# Mutations in an antibody Fv modelled against a Chloroflexota acylphosphatase

Target, acylphosphatase from a Chloroflexota bacterium: MKIVSILINGKVQGVGFRAFVLGCANSRGLIGWVKNLRDGRVNIVAGGSEHDLDVFLAAVKSGPPGSKVNHIIVDEVQYDERLNNGLQNFVVVGR

Starting Fv: VH: EVQLVESGGGLVQPGGSLRLSCAASGFTVSKYAMSWVRQAPGKGLEWVASIDLSAGKIDYADSVKGRFTISADTSKNTAYLQMNSLRAEDTAVYYCARSYLIRNPFNLWGQGTLVTVSS VL: DIQMTQSPSSLSASVGDRVTITCRASQDIDLYLAWYQQKPGKAPKLLIYSADFLRSGVPSRFSGSGSGTDFTLTISSLQPEDFATYYCQQGEKLPLTFGQGTKVEIK

The site lay mainly on the target's strands. In the starting design, heavy-chain CDR-H3 met the target segment from Ile72 to Val74, while the light chain reached target Leu7, Asn9, Arg41 and Asp75. Heavy-chain CDR-H1 approached Glu50 and Asp54 on a target helix. Residues are numbered sequentially along each chain, not by an antibody scheme.

All structures and binding changes were computed by a predictive model, and none was measured. Each trial mutated the best design so far, the incumbent, and was compared with it.

## Trial 1: heavy-chain N104F

Following N104F, the complex showed severely impaired predicted binding, and the starting design remained the incumbent. Heavy-chain Asn104, in CDR-H3, had hydrogen-bonded to the backbone of target Ile72 and rested against Ile73. With Phe, the model could not place the antibody reliably. A bulky ring unable to form that bond probably suited this strand poorly.

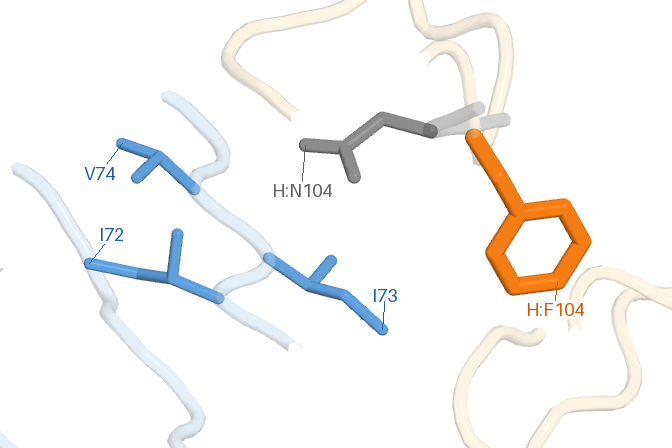
Heavy-chain N104F beside target Ile72, Ile73 and Val74, with the old side chain gray, the new one orange and target residues blue. The close-ups each come from a single predicted structure, whose polar contacts are dashed; the text goes by what most predictions agree on, which may be fewer bonds.

## Trial 2: light-chain L31Y + Y32G

Per the model, L31Y + Y32G probably boosted affinity, and both CDR-L1 mutations were carried forward. Light-chain Leu31 had contacted only target Arg41, whereas the larger Tyr also covered Asp39. Gly32 gave up the old tyrosine's contacts with target Asn9 and His71. Heavy-chain Tyr100 and Asn104 gained hydrogen bonds to target Lys2 and the Val74 backbone, respectively, suggesting that the Fv had settled differently. Neither mutation could be credited alone.

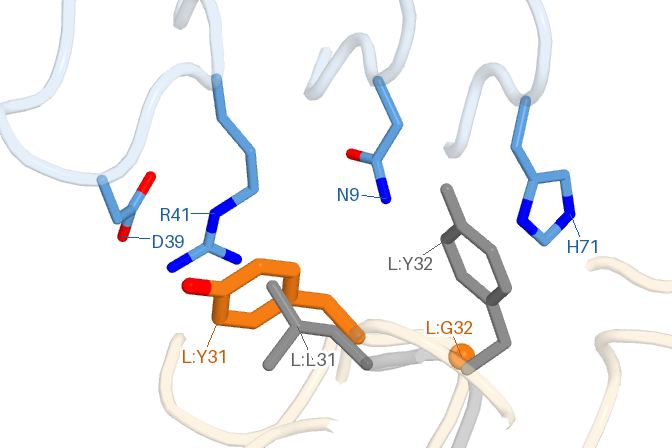
Light-chain L31Y + Y32G with target Asn9, Asp39, Arg41 and His71.

## Trial 3: heavy-chain Y100I

After Y100I, the binder was predicted to hold the target more loosely than the incumbent did, and the mutation was dropped. Heavy-chain Tyr100, in CDR-H3, had lain across target Lys2, Val74, Asp75 and Glu76 and hydrogen-bonded to Lys2. Ile retained only Val74 and Glu76, perhaps because a short, branched side chain could not cover as much surface as a ring.

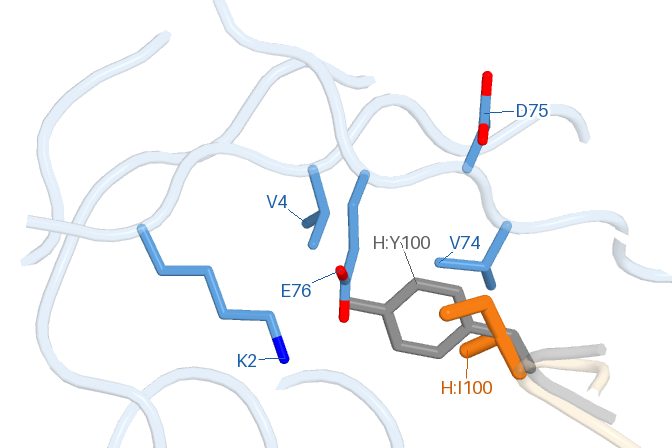
Heavy-chain Y100I with target Lys2, Val74, Asp75 and Glu76.

## Trial 4: heavy-chain K31R

The K31R binder was a stronger predicted hit and became the incumbent. Heavy-chain Lys31, in CDR-H1, had at this stage formed a salt bridge only with target Asp54. Arg bridged both Glu50 and Asp54, plausibly because its broad guanidinium group could span the two acids. Elsewhere, heavy-chain Asn107 gained a hydrogen bond to target Asp75, while heavy-chain Arg98 lost a salt bridge with target Glu76.

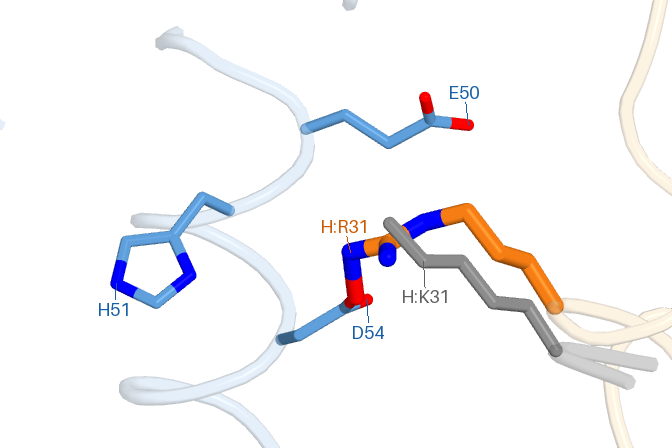
Heavy-chain K31R with target Glu50, His51 and Asp54.

## Trial 5: heavy-chain L101D + N104S

Predicted binding with L101D + N104S worsened, and the pair was discarded. In CDR-H3, heavy-chain Leu101 had leaned on target Lys61, whereas Asp only grazed Ile72. Heavy-chain Asn104 had bonded to the backbone of both target Ile72 and Val74, but the shorter Ser kept only the Val74 bond and lost contact with Ile73. Heavy-chain Tyr100 also released target Lys2. This trial could not separate the two mutations.

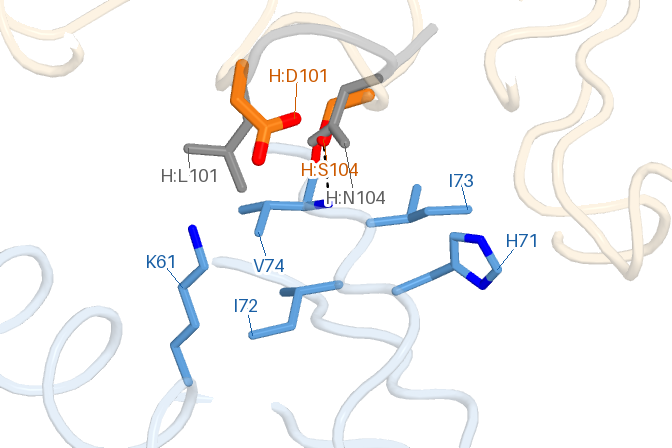
Heavy-chain L101D + N104S with target Lys61, Ile72, Ile73 and Val74.

## Trial 6: light-chain G91D

Following G91D, the modelled complex showed improved binding, and the mutation joined the incumbent. Light-chain Gly91, in CDR-L3, had scarcely reached target His71. Asp91 hydrogen-bonded to it through its own backbone, and heavy-chain Arg103 gained a bond to the backbone of target Asn70. Since neither bond used the new carboxylate, the benefit may have come from how the loops were positioned.

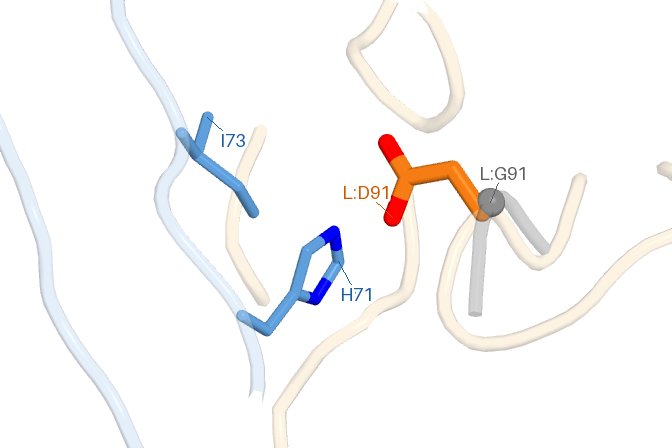
Light-chain G91D with target His71 and Ile73.

## Trial 7: heavy-chain R103L + light-chain Y31R

Per the model, R103L + Y31R probably lowered affinity, and neither was kept. Heavy-chain Leu103 preserved the bond from its backbone to target His71 but lost the one Arg had made to the Asn70 backbone. Light-chain Arg31 covered target Asp39 and Arg41 as Tyr had, adding a salt bridge with the former but bringing positive charge close to the latter. The lost bond, the repulsion or both could have been responsible.

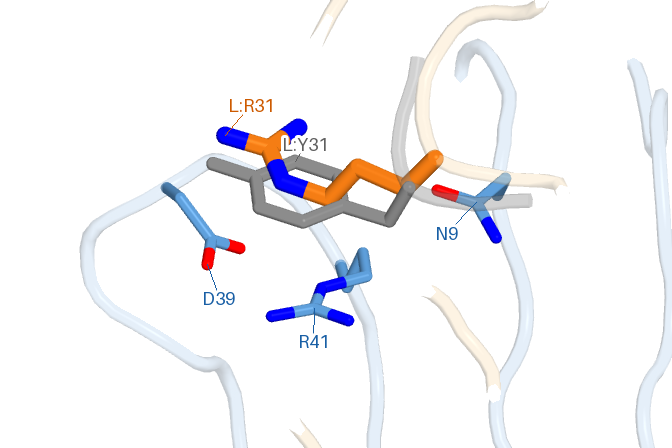
Light-chain Y31R with target Asn9, Asp39 and Arg41.

## Trial 8: light-chain D30F

After D30F, the binder was expected to hold the target about as tightly as the incumbent, which stayed in place. Light-chain Asp30, in CDR-L1, made only marginal contact with target Asn9 by this point, as did Phe. Tolerance of such different side chains suggested a peripheral position.

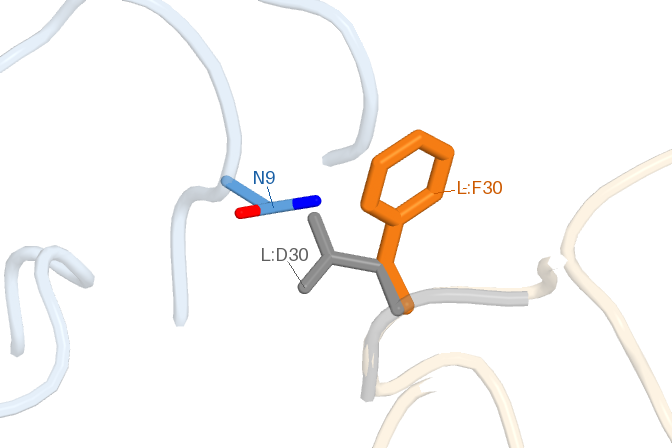
Light-chain D30F with target Asn9.

## Trial 9: heavy-chain N104F

Made on the updated incumbent, N104F gave a far weaker predicted hit and was rejected. Heavy-chain Asn104 had secured the backbone of target Ile72 and Val74. The variant docked differently, with Phe against target Arg82, Val91 and Val93. As in trial 1, the ring appeared incompatible with the original binding mode.

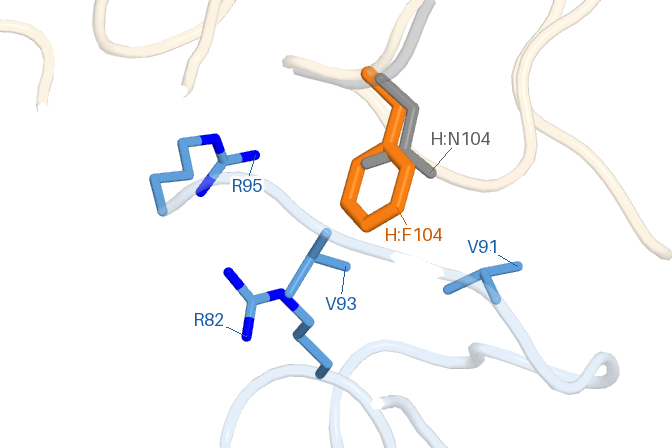
Heavy-chain N104F with target Arg82, Val91 and Val93, the incumbent superimposed on the variant's model.

## Trial 10: heavy-chain L101D

Predicted binding with L101D alone held roughly level, and the incumbent was retained. Heavy-chain Leu101 had only brushed target Ile72 and Val74. Asp formed a salt bridge with target Lys61, without evident benefit. This pointed to N104S as the likelier cause of the decline in trial 5, although the incumbent had since changed.

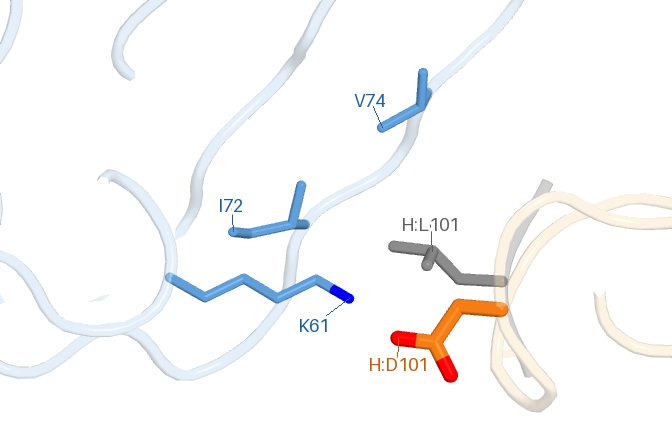
Heavy-chain L101D with target Lys61, Ile72 and Val74.

## Trial 11: heavy-chain Y100F

Following Y100F, the complex showed essentially unchanged predicted binding, and Tyr was kept. Heavy-chain Tyr100 had hydrogen-bonded to target Lys2 and nestled against Val4, Leu57 and Val74. Phe lost the bond and lay along Val74, Asp75 and Glu76. Together with the Ile result, this implied that the ring mattered more than the hydroxyl.

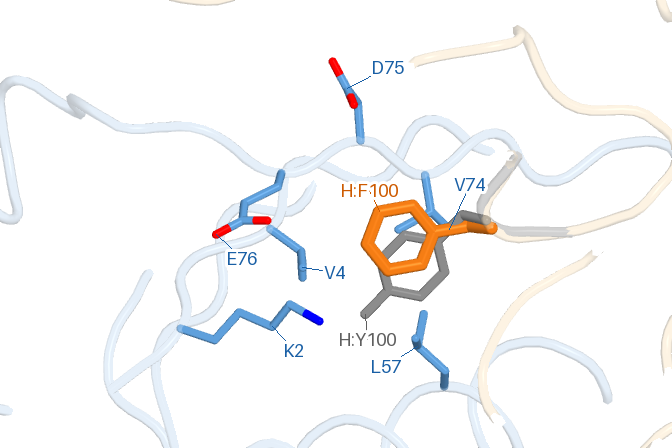
Heavy-chain Y100F with target Lys2, Val4, Leu57, Val74, Asp75 and Glu76.

## Trial 12: heavy-chain Y32N

Per the model, Y32N probably left affinity about the same, and it was not adopted. Heavy-chain Tyr32, in CDR-H1, had hydrogen-bonded to target Lys2 and Glu76, whereas Asn made no persistent contact. Those bonds apparently contributed little, as can happen when water competes for polar groups.

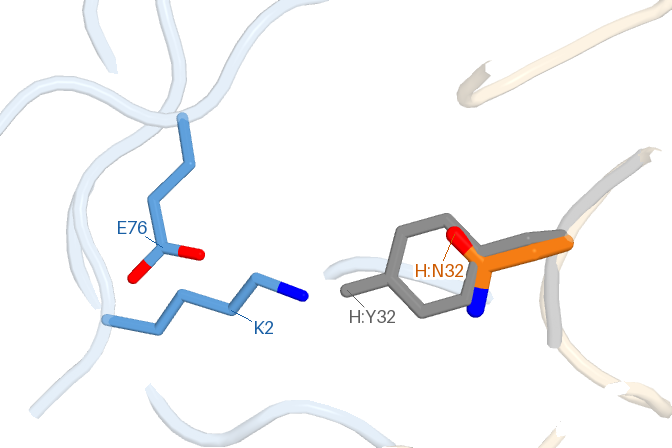
Heavy-chain Y32N with target Lys2 and Glu76.

## Trial 13: light-chain E92Q

After E92Q, the binder's predicted hold was similar to the incumbent's, so Glu stayed. Light-chain Glu92, in CDR-L3, had hydrogen-bonded to target His71. Gln preserved that bond and added some packing against the same residue, suggesting that the negative charge was unnecessary.

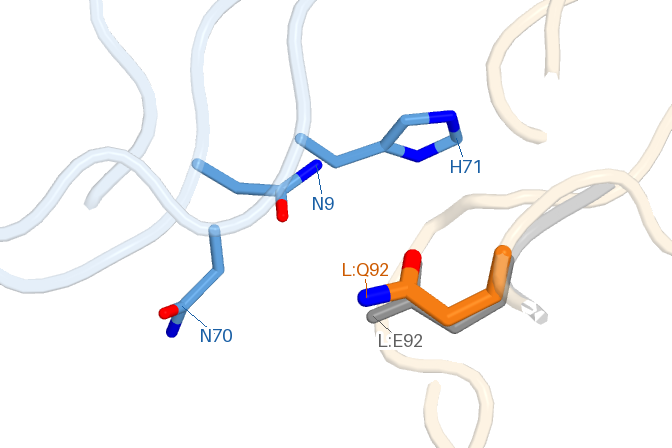
Light-chain E92Q with target Asn9, Asn70 and His71.

## Trial 14: light-chain S50W

The S50W binder was a much weaker predicted hit and was discarded. Light-chain Ser50, in CDR-L2, had sat against target Leu7 and hydrogen-bonded to Arg41 through both backbone and side chain. Trp yielded no dependable docking arrangement, most likely because its indole could not fit where the small Ser met the target's strands.

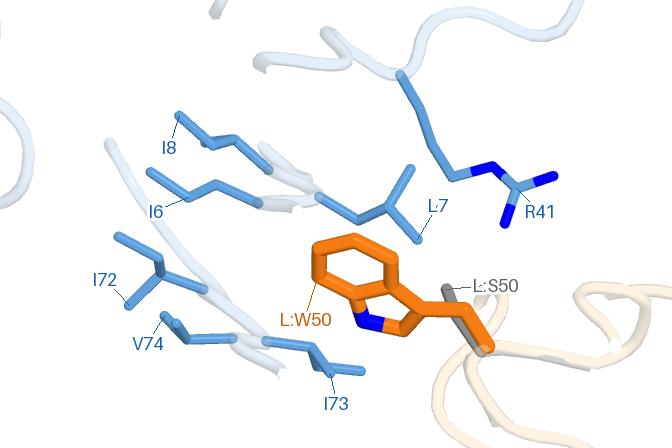
Light-chain S50W overlaid on the incumbent's pose, with target Leu7, Arg41 and Ile73.

## Trial 15: heavy-chain R31S + light-chain D52E

Predicted binding with R31S + D52E worsened, and the incumbent stood. Heavy-chain Ser31 replaced arginine's salt bridges to target Glu50 and Asp54 with a hydrogen bond to Glu50. Light-chain Glu52, like Asp, paired with target Arg41 while lying near the similarly charged Asp39, but light-chain Ser50 lost its side-chain bond to Arg41. The missing salt bridges were a plausible cause, though neither mutation was tested alone.

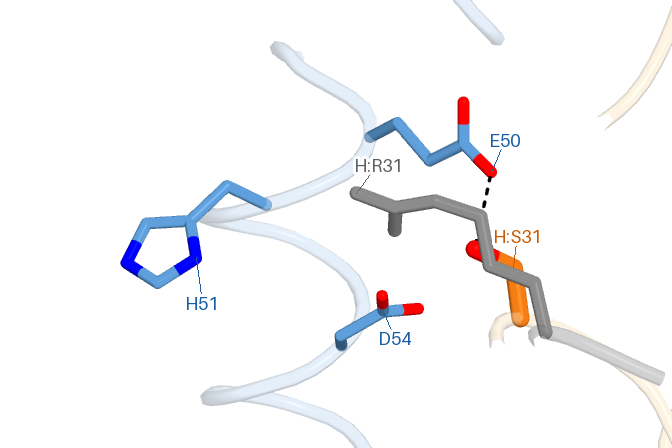
Heavy-chain R31S with target Glu50, His51 and Asp54.

## Trial 16: heavy-chain Y32V + light-chain D91F

Following Y32V + D91F, modelled binding was about unchanged, and the pair was not carried forward. Heavy-chain Val32, like Asn earlier, lost tyrosine's bonds to target Lys2 and Glu76. Light-chain Phe91 exchanged the backbone bond to target His71 for packing on His71 and Ile73, while heavy-chain Arg103 released target Asn70. The new packing may have offset the lost bonds.

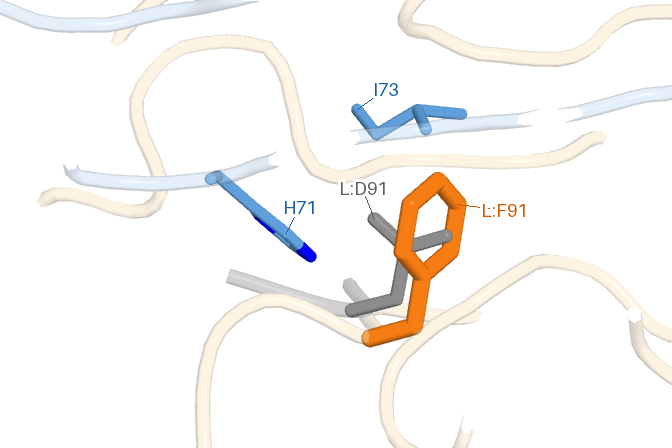
Light-chain D91F with target His71 and Ile73.

## Trial 17: heavy-chain Y100D

Per the model, Y100D probably lowered affinity sharply, and it was rejected. Of the contacts heavy-chain Tyr100 had made with target Lys2, Val4, Leu57 and Val74, Asp kept only Val74. It also placed a negative charge near target Asp75, which lost its bond to heavy-chain Asn107. Repulsion added to lost packing could explain the size of the decline.

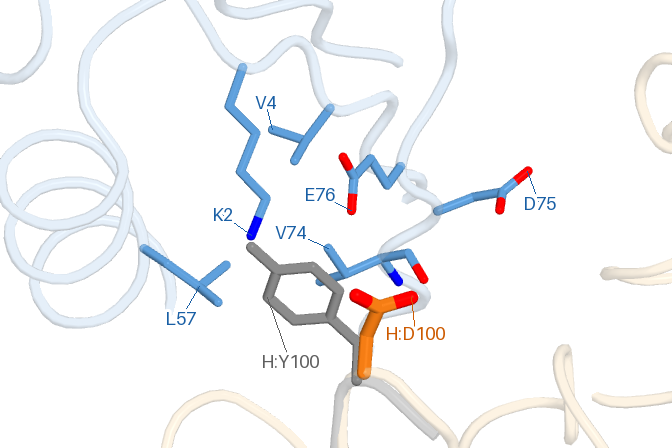
Heavy-chain Y100D with target Lys2, Val4, Leu57, Val74 and Asp75.

## Final design

The best design came from trial 6 and carried heavy-chain K31R with light-chain L31Y + Y32G + G91D. Its interface was modelled with confidence, and its predicted binding far exceeded that of the starting design.

Final Fv: VH: EVQLVESGGGLVQPGGSLRLSCAASGFTVSRYAMSWVRQAPGKGLEWVASIDLSAGKIDYADSVKGRFTISADTSKNTAYLQMNSLRAEDTAVYYCARSYLIRNPFNLWGQGTLVTVSS VL: DIQMTQSPSSLSASVGDRVTITCRASQDIDYGLAWYQQKPGKAPKLLIYSADFLRSGVPSRFSGSGSGTDFTLTISSLQPEDFATYYCQQDEKLPLTFGQGTKVEIK

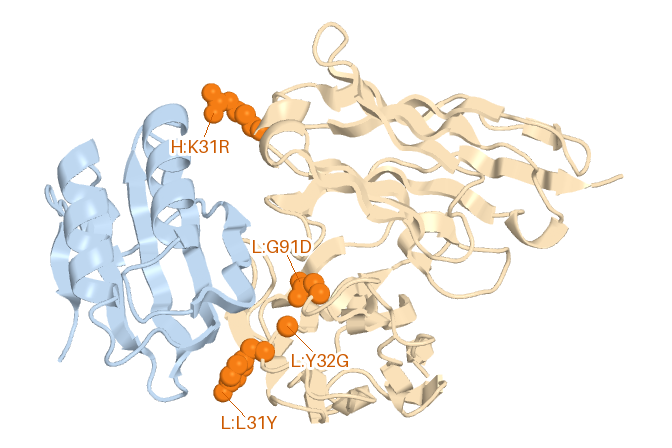
The final complex, with the target pale blue, the binder pale orange and side chains differing from the start as orange spheres.

## What the target wants from a binder

The predictions favored an interface centered on the target strand from Asn70 to Glu76. Heavy-chain position 104 was best served by Asn, a compact amide bonding to the backbone of target Ile72 and Val74, and position 100 by an aromatic ring, Tyr or Phe, over target Val74. On one flank, heavy-chain Arg31 suited the acidic pair Glu50 and Asp54. On the other, the small, polar light-chain Ser50 fitted against target Leu7 and Arg41.

The model also favored light-chain Tyr31 and Gly32 as a pair, and Asp over Gly at light-chain 91, where Phe was tolerated alongside another mutation. Heavy-chain 32 and 101 and light-chain 30 and 92 accepted substitution with little effect, so an extra hydrogen bond or salt bridge did not by itself signal better predicted binding. The changes most to be avoided were bulky rings at heavy-chain 104 or light-chain 50, and loss of the ring at heavy-chain 100, especially to an acid near target Asp75.